The surface our binder covers is a patch of strands, edged by loops and a piece of helix, where aromatic and aliphatic side chains lie among arginines and glutamates. It belongs to a NUDIX domain-containing protein from a Nanoarchaeota archaeon, and the binder is a nanobody. Every structure and every verdict on binding here comes from computation, not experiment.

The target: MRRSVRVMIINEGKILLIHRFKNDKEYYVLPGGGIEEDETPEAAIIRETKEETNLDVSVKSEPEFEIRDDFGLHYYFLAKSFNGKLELGNPEKDRHSPENSYSPEWIDVKKIASLNILPSELKEKLLGRV

The starting nanobody: QVQLVESGGGLVQPGGRLRLSCAASGFTFSKYYMQWYRQSPGTERELVAAISRSGGSTDYGDSVKGRFTISRDNAKTTVYLEMNSLKPEDTATYYCSAVNYRAEYWGRGTQVTVSS

Computed backbone of the complex, before any changes:
Amino acid sequence: MRRSVRVMIINEGKILLIHRFKNDKEYYVLPGGGIEEDETPEAAIIRETKEETNLDVSVKSEPEFEIRDDFGLHYYFLAKSFNGKLELGNPEKDRHSPENSYSPEWIDVKKIASLNILPSELKEKLLGRV
Amino acid sequence: QVQLVESGGGLVQPGGRLRLSCAASGFTFSKYYMQWYRQSPGTERELVAAISRSGGSTDYGDSVKGRFTISRDNAKTTVYLEMNSLKPEDTATYYCSAVNYRAEYWGRGTQVTVSS
């Protein structure tokens, strides 16, 4: 069974999302990724968040909820704090592969209902929290 | 010490029914997603059924939907699999599994054989 961790970073009414455009689809996901062999959940969150957003984060010790899908079990943690400057990348505009691009963005929580946040079950859980 | 102990397997005729149980100890059962997997010789393990920590969400493998029902009793630290309309292709070793964000545990399995 694959396990992954994702982090909800919320600051002043905004949530940090990864804006993806891939193969004619536009969607949003939370920062995070798979837990590697011999890696703690906390270490995985810290590593993935740094790689994807350049932020240093700390998280609560237990996840807020989980979602199961065909790829595994995905655990969602709330950040206690974060530090650093968000790196706004746009790999597509840097003439990377046309197959995919992403950028970390602060998104007003009032807008999440109108966005294509994946998975759709995550969107429902986020709307219930905000 | 973590333990997952499956029981309720056996020999049954096609069209029959069985109820598997998995008794858990040594961990906080209510914090774990519970699953049943099965494996026939020469194949990989496949998901049979899964149930969320509260029991509010369930999932089933395509080949067992409508015939099998997973449930859990957190007070008795036990997960169940009700197996109805059994077919020869359901013959396998059935494994109980508990998983959360830190750990994954497996039982030793119980044999189910569907044959006339």

Numbering is sequential along each chain, rather than by an antibody scheme. Each variant is made from, and compared with, the best design so far.

We begin with R53K/Y101H, and predicted affinity falls. The binder's Arg53, in CDR2, starts with a salt bridge to target Glu66, while Tyr101, in CDR3, nestles among target Pro41, Glu62, Pro63, Tyr75 and Phe77. The variant cannot be placed reliably, so we cannot divide the blame.

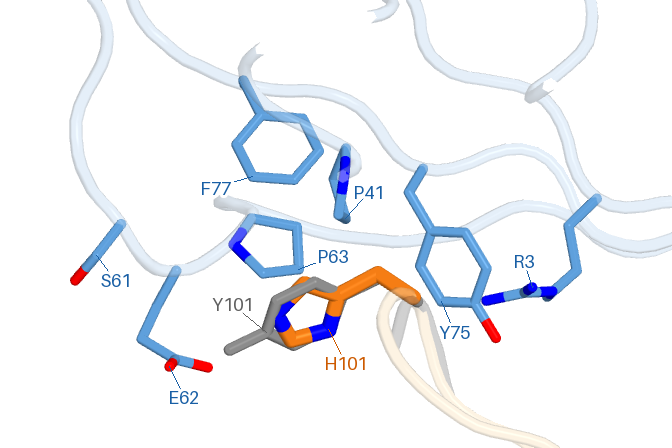
Y101H near target Pro41, Pro63, Tyr75 and Phe77, with the old side chain gray, the new one orange and target residues blue. Each close-up shows one of several predicted models, with close polar atoms joined by dashes; the discussion ignores those that don't recur across predictions.

Y101L alone is predicted to be harmful, and no dependable pose emerges. Leucine is hydrophobic too, which suggests that this cluster of prolines and rings wants something more specific, perhaps tyrosine's reach and flat face.

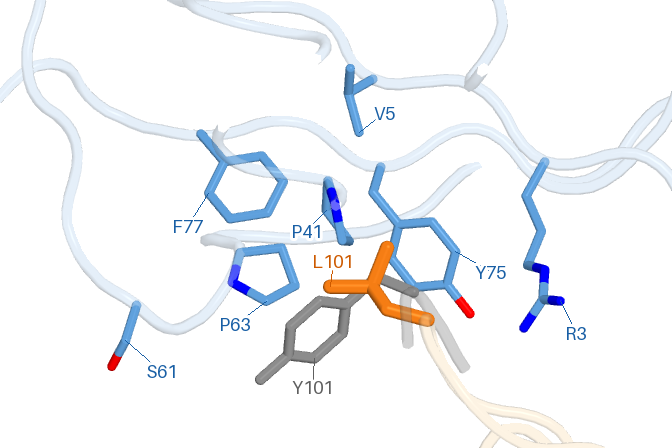
Y101L beside target Pro41, Pro63, Tyr75 and Phe77.

With V99D/R102K, predicted affinity drops. In the original CDR3, Val99 rests against target Arg3 and Leu73, and Arg102 pairs with target Glu42. The new contacts are uncertain, but a charge beside Leu73 could be costly, as could lysine's shorter reach.

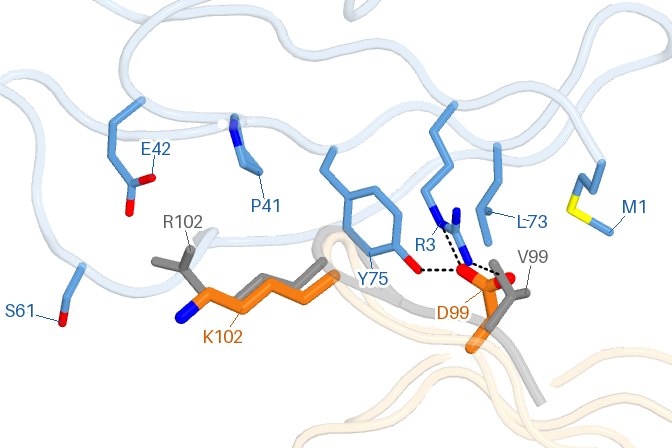
V99D/R102K with target Arg3, Pro41, Glu42 and Leu73.

K31R/E104D is predicted to be harmless, with no real gain. Either base at CDR1 position 31 forms a salt bridge to target Glu62, and shortening the binder's Glu104 removes only a glancing touch on target Met1. We keep the starting design.

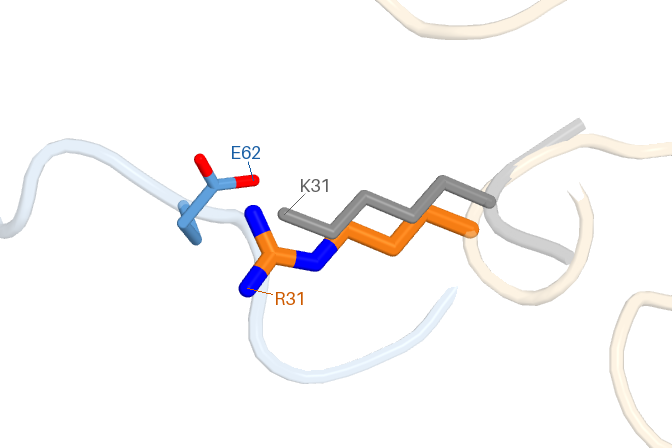
K31R next to target Glu62.

Y33K/Y101L lowers predicted affinity and leaves the pose unresolved. The binder's Tyr33, in CDR1, originally lies against target Glu66, Arg68 and Leu73. Since Y101L is unfavorable by itself, we learn little about the lysine.

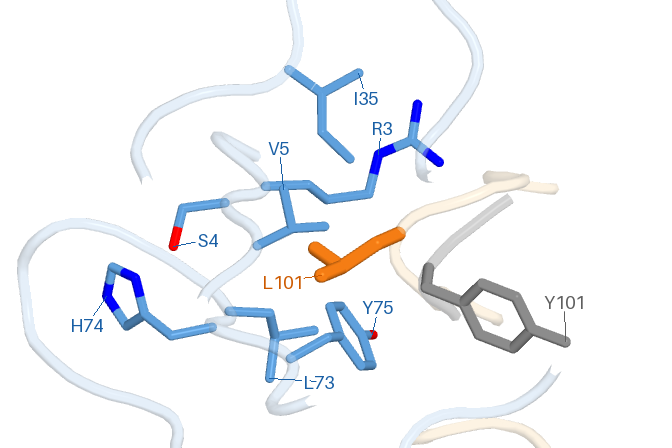
Y101L, overlaid on the earlier pose, near target Arg3, Ile35, Leu73 and Tyr75.

For K31R/Y101R, predicted affinity falls, again without a trustworthy pose. Having seen K31R tolerated, we can suspect Y101R, which swaps a well-packed ring for a flexible, charged chain.

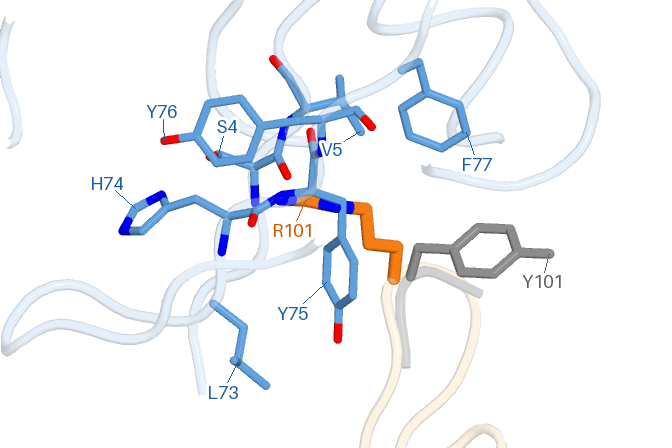
Y101R, overlaid on the earlier pose, near target Leu73, Tyr75 and Phe77.

Next is Y33D, and predicted affinity rises. The aspartate gives up tyrosine's packing on target Arg68 and Leu73 and stays against Glu66, a like charge. Those contacts do not explain the gain, although the nearby positive Arg68 may favor an acid. We carry Y33D forward.

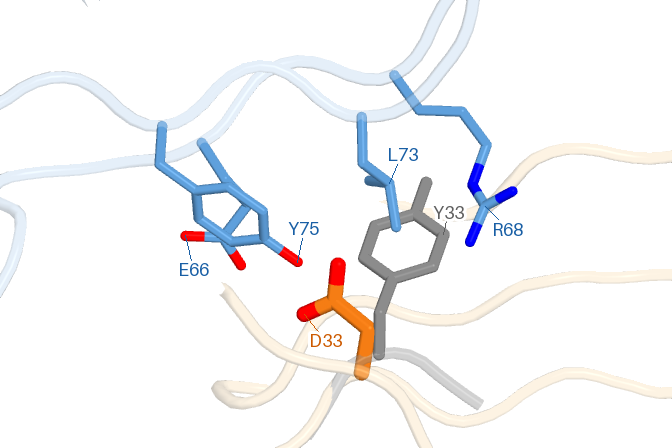
Y33D among target Glu66, Arg68, Leu73 and Tyr75.

K31R/A103G leaves predicted affinity about level. The salt bridge to target Glu62 survives, and CDR3 position 103 only brushes target Arg3 either way. Some contacts elsewhere fade, including the backbone hydrogen bond between binder Asn100 and target Arg3. Neither mutation is kept.

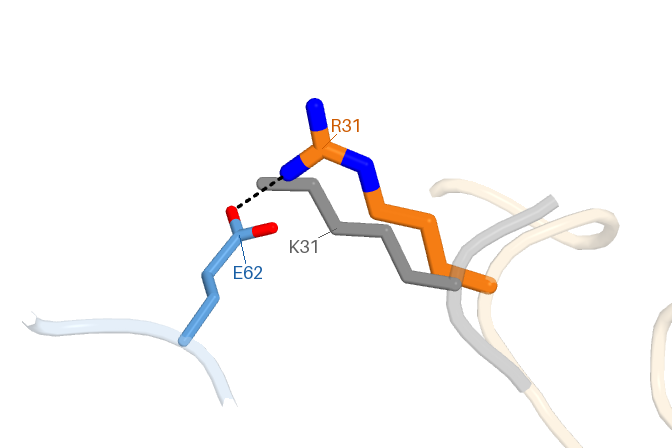
K31R alongside target Glu62.

Y101H/R102Q is predicted to be very harmful, and yields no credible pose. It alters both the ring lying against target Tyr75 and Phe77 and the charge paired with target Glu42, plausibly weakening neighboring anchors at once.

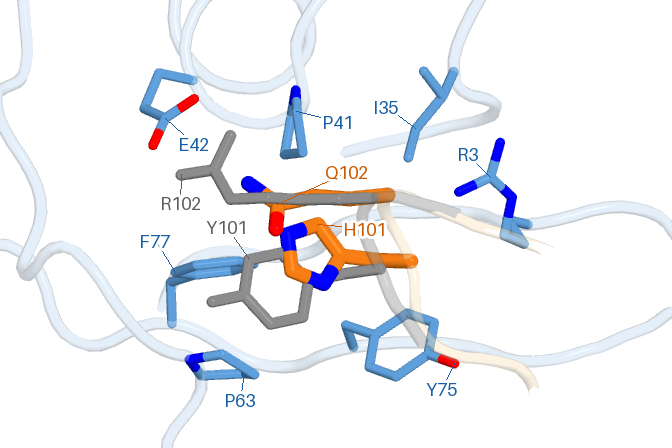
Y101H/R102Q, overlaid on the earlier pose, with target Pro41, Glu42, Tyr75 and Phe77.

With D33N/S52Y, predicted affinity falls steeply. Binder position 33 loses its charge, and Ser52 in CDR2, which just grazes target Glu66, becomes bulky. Either lost attraction or crowding could be responsible; the placement is too uncertain to say.

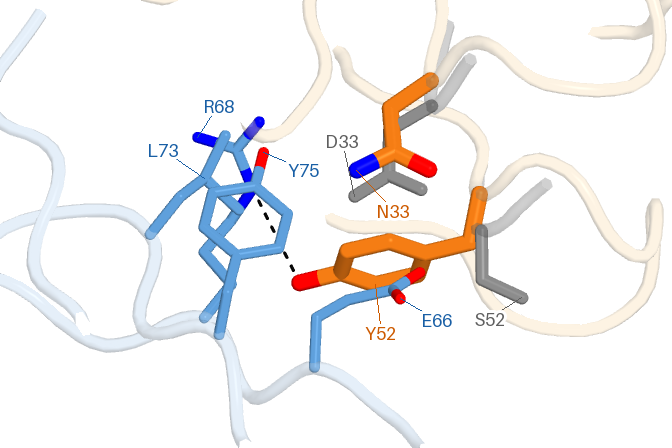
D33N/S52Y near target Glu66 and Arg68.

V99I/A103R is predicted to be helpful. Where the binder's Val99 now meets only target Leu73, the larger isoleucine also reaches Met1 and Arg3. Binder Arg103 gains a backbone hydrogen bond to target Arg3, while Tyr101 loses its own. Fuller nonpolar packing is a reasonable explanation, though neither mutation is tested alone. Both join the best design so far.

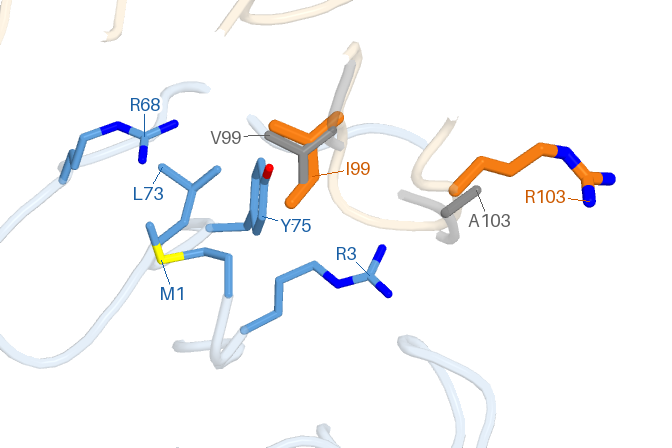
V99I/A103R with target Met1, Arg3 and Leu73.

R53S/I99L sends predicted affinity sharply down. Serine loses the salt bridge to target Glu66, while leucine touches the same residues as isoleucine. Elsewhere, binder Asp59 comes away from target Arg68, and binder Arg103 loses its backbone bond. The cause could be the missing bridge, leucine's different branching, or both.

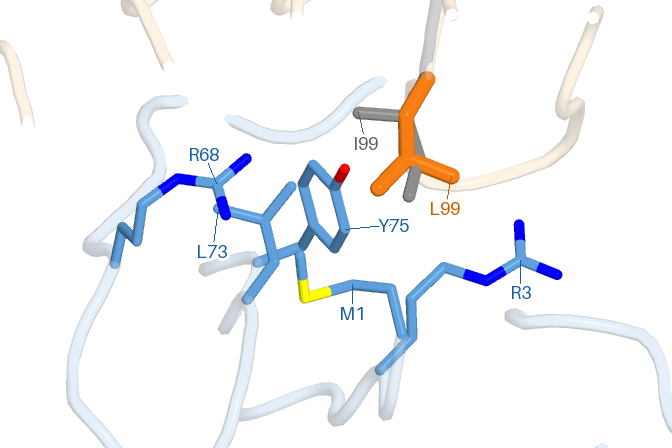
I99L beside target Met1, Arg3 and Leu73.

N100I, on its own, is predicted to be severely harmful. The binder's Asn100 makes backbone hydrogen bonds with target Arg3 and Tyr75; with isoleucine, no convincing pose remains. Perhaps asparagine supports a CDR3 shape that a bulky hydrophobic residue disturbs.

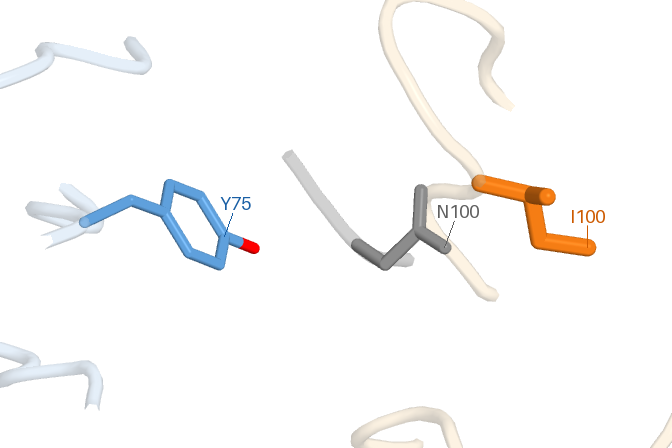
N100I, overlaid on the earlier pose, by target Tyr75.

Now take R53S/S54T: predicted affinity rises. The salt bridge to target Glu66 goes, and neither CDR2 position holds a lasting contact, so the contacts leave this gain unexplained. Evidently that bridge is dispensable here, which shifts suspicion for the R53S/I99L result toward leucine. We keep both Ser53 and Thr54.

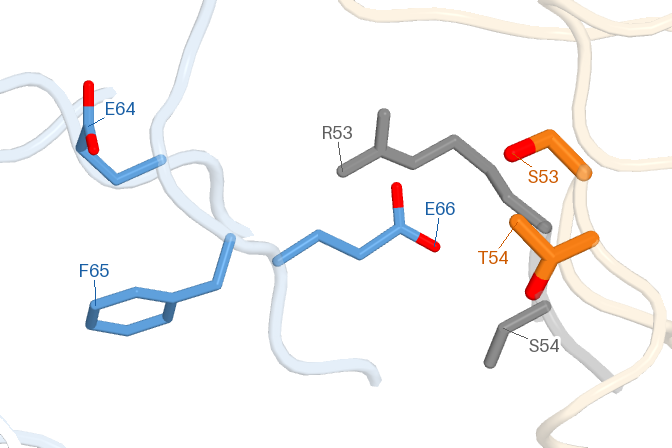
R53S/S54T near target Glu64, Phe65 and Glu66.

N100F/R102F brings a large fall in predicted affinity, with no reliable pose. Phenylalanine cannot replace the binder arginine's salt bridge to target Glu42, and another hydrophobic residue at position 100 may again distort the loop.

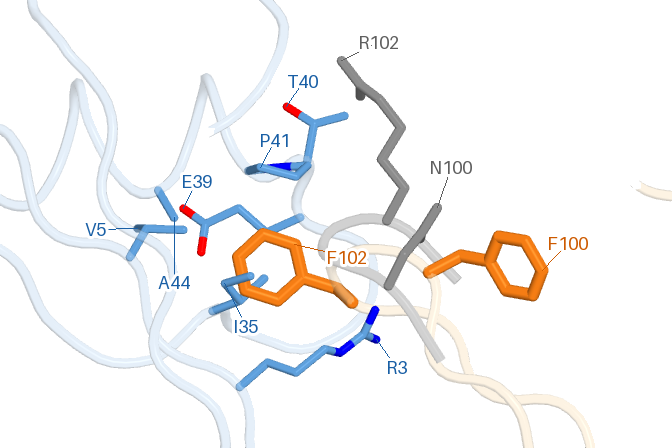
N100F/R102F, overlaid on the earlier pose, near target Arg3, Ile35 and Pro41.

S52R/Y101R is predicted to be strongly harmful, and its contacts cannot be read with confidence. Binder Ser52 has only a faint touch on target Glu66 to lose, whereas Tyr101 has extensive packing. Losing the ring is a likely cause, though crowding at 52 may contribute.

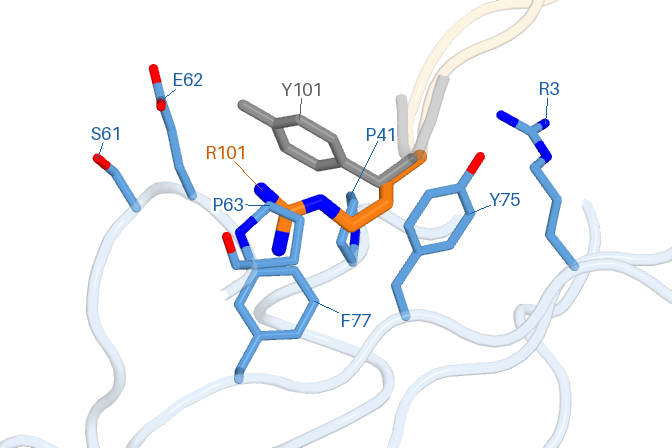
Y101R, overlaid on the earlier pose, among target Pro41, Pro63, Tyr75 and Phe77.

With D33R/R103A, predicted affinity plunges. In the best design so far, Asp33 forms a salt bridge with target Arg68; arginine puts positive beside positive, and the binder's Gln35 and Ala50 also lose hold of Arg68. Binder position 103 merely skims target Arg3 before and after, so the charge reversal is the likelier cause.

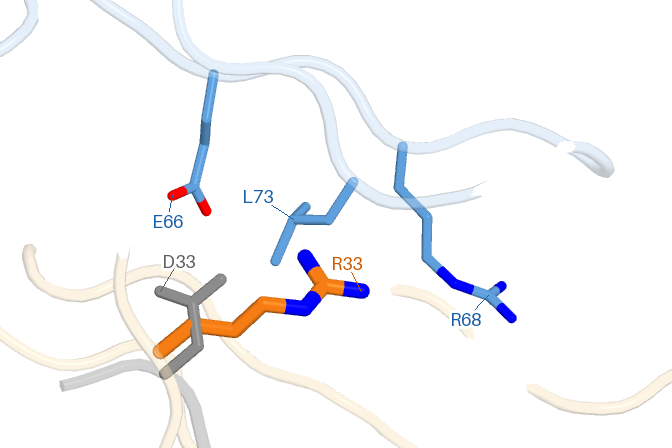
D33R with target Glu66, Arg68 and Leu73.

Q35D/A50V lowers predicted affinity greatly. Binder position 35 trades a hydrogen bond to target Arg68 for a salt bridge, and valine at 50 leans on that arginine as alanine does, while binder Asp59 loses contact with it. These changes hardly account for so large a drop; burying another acid or crowding Arg68 might.

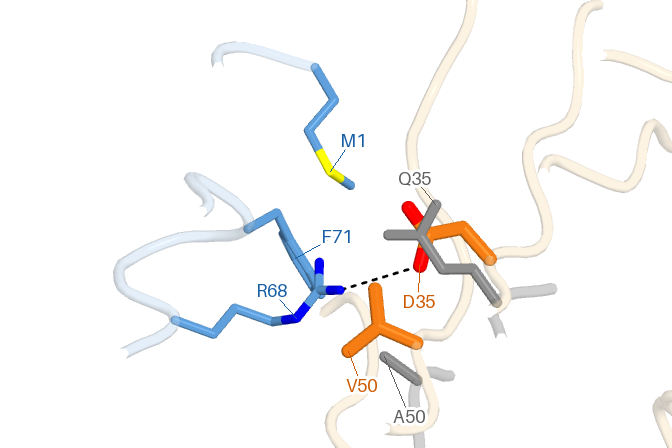
Q35D/A50V near target Met1, Arg68 and Phe71.

The best design overall carries Y33D/R53S/S54T/V99I/A103R. Its predicted affinity is far above that of the start, and its modelled interface is moderately confident.

Its sequence: QVQLVESGGGLVQPGGRLRLSCAASGFTFSKYDMQWYRQSPGTERELVAAISSTGGSTDYGDSVKGRFTISRDNAKTTVYLEMNSLKPEDTATYYCSAINYRREYWGRGTQVTVSS

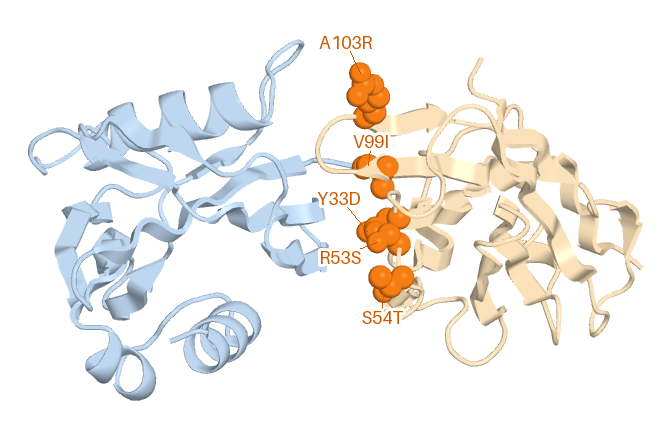
The whole final complex, with the target pale blue, the binder pale orange and side chains that differ from the start as orange spheres.

So what does this target want? The predictions favor a CDR3 with isoleucine at 99 against target Met1, Arg3 and Leu73, asparagine at 100 where the backbone bonds form, tyrosine at 101 among the target's prolines and aromatic rings, and arginine at 102 facing target Glu42. Around target Arg68, they favor an acid at binder position 33, supported by neutral Gln35, small Ala50 and Asp59. Either lysine or arginine at binder position 31 serves target Glu62, while a salt bridge to target Glu66 appears optional.

They argue against replacing the binder's Tyr101 or making position 100 hydrophobic. More tentatively, because these mutations come in pairs, they also disfavor a positive charge at 33, bulk at 52, aspartate or leucine at 99, and extra charge and bulk at 35 and 50.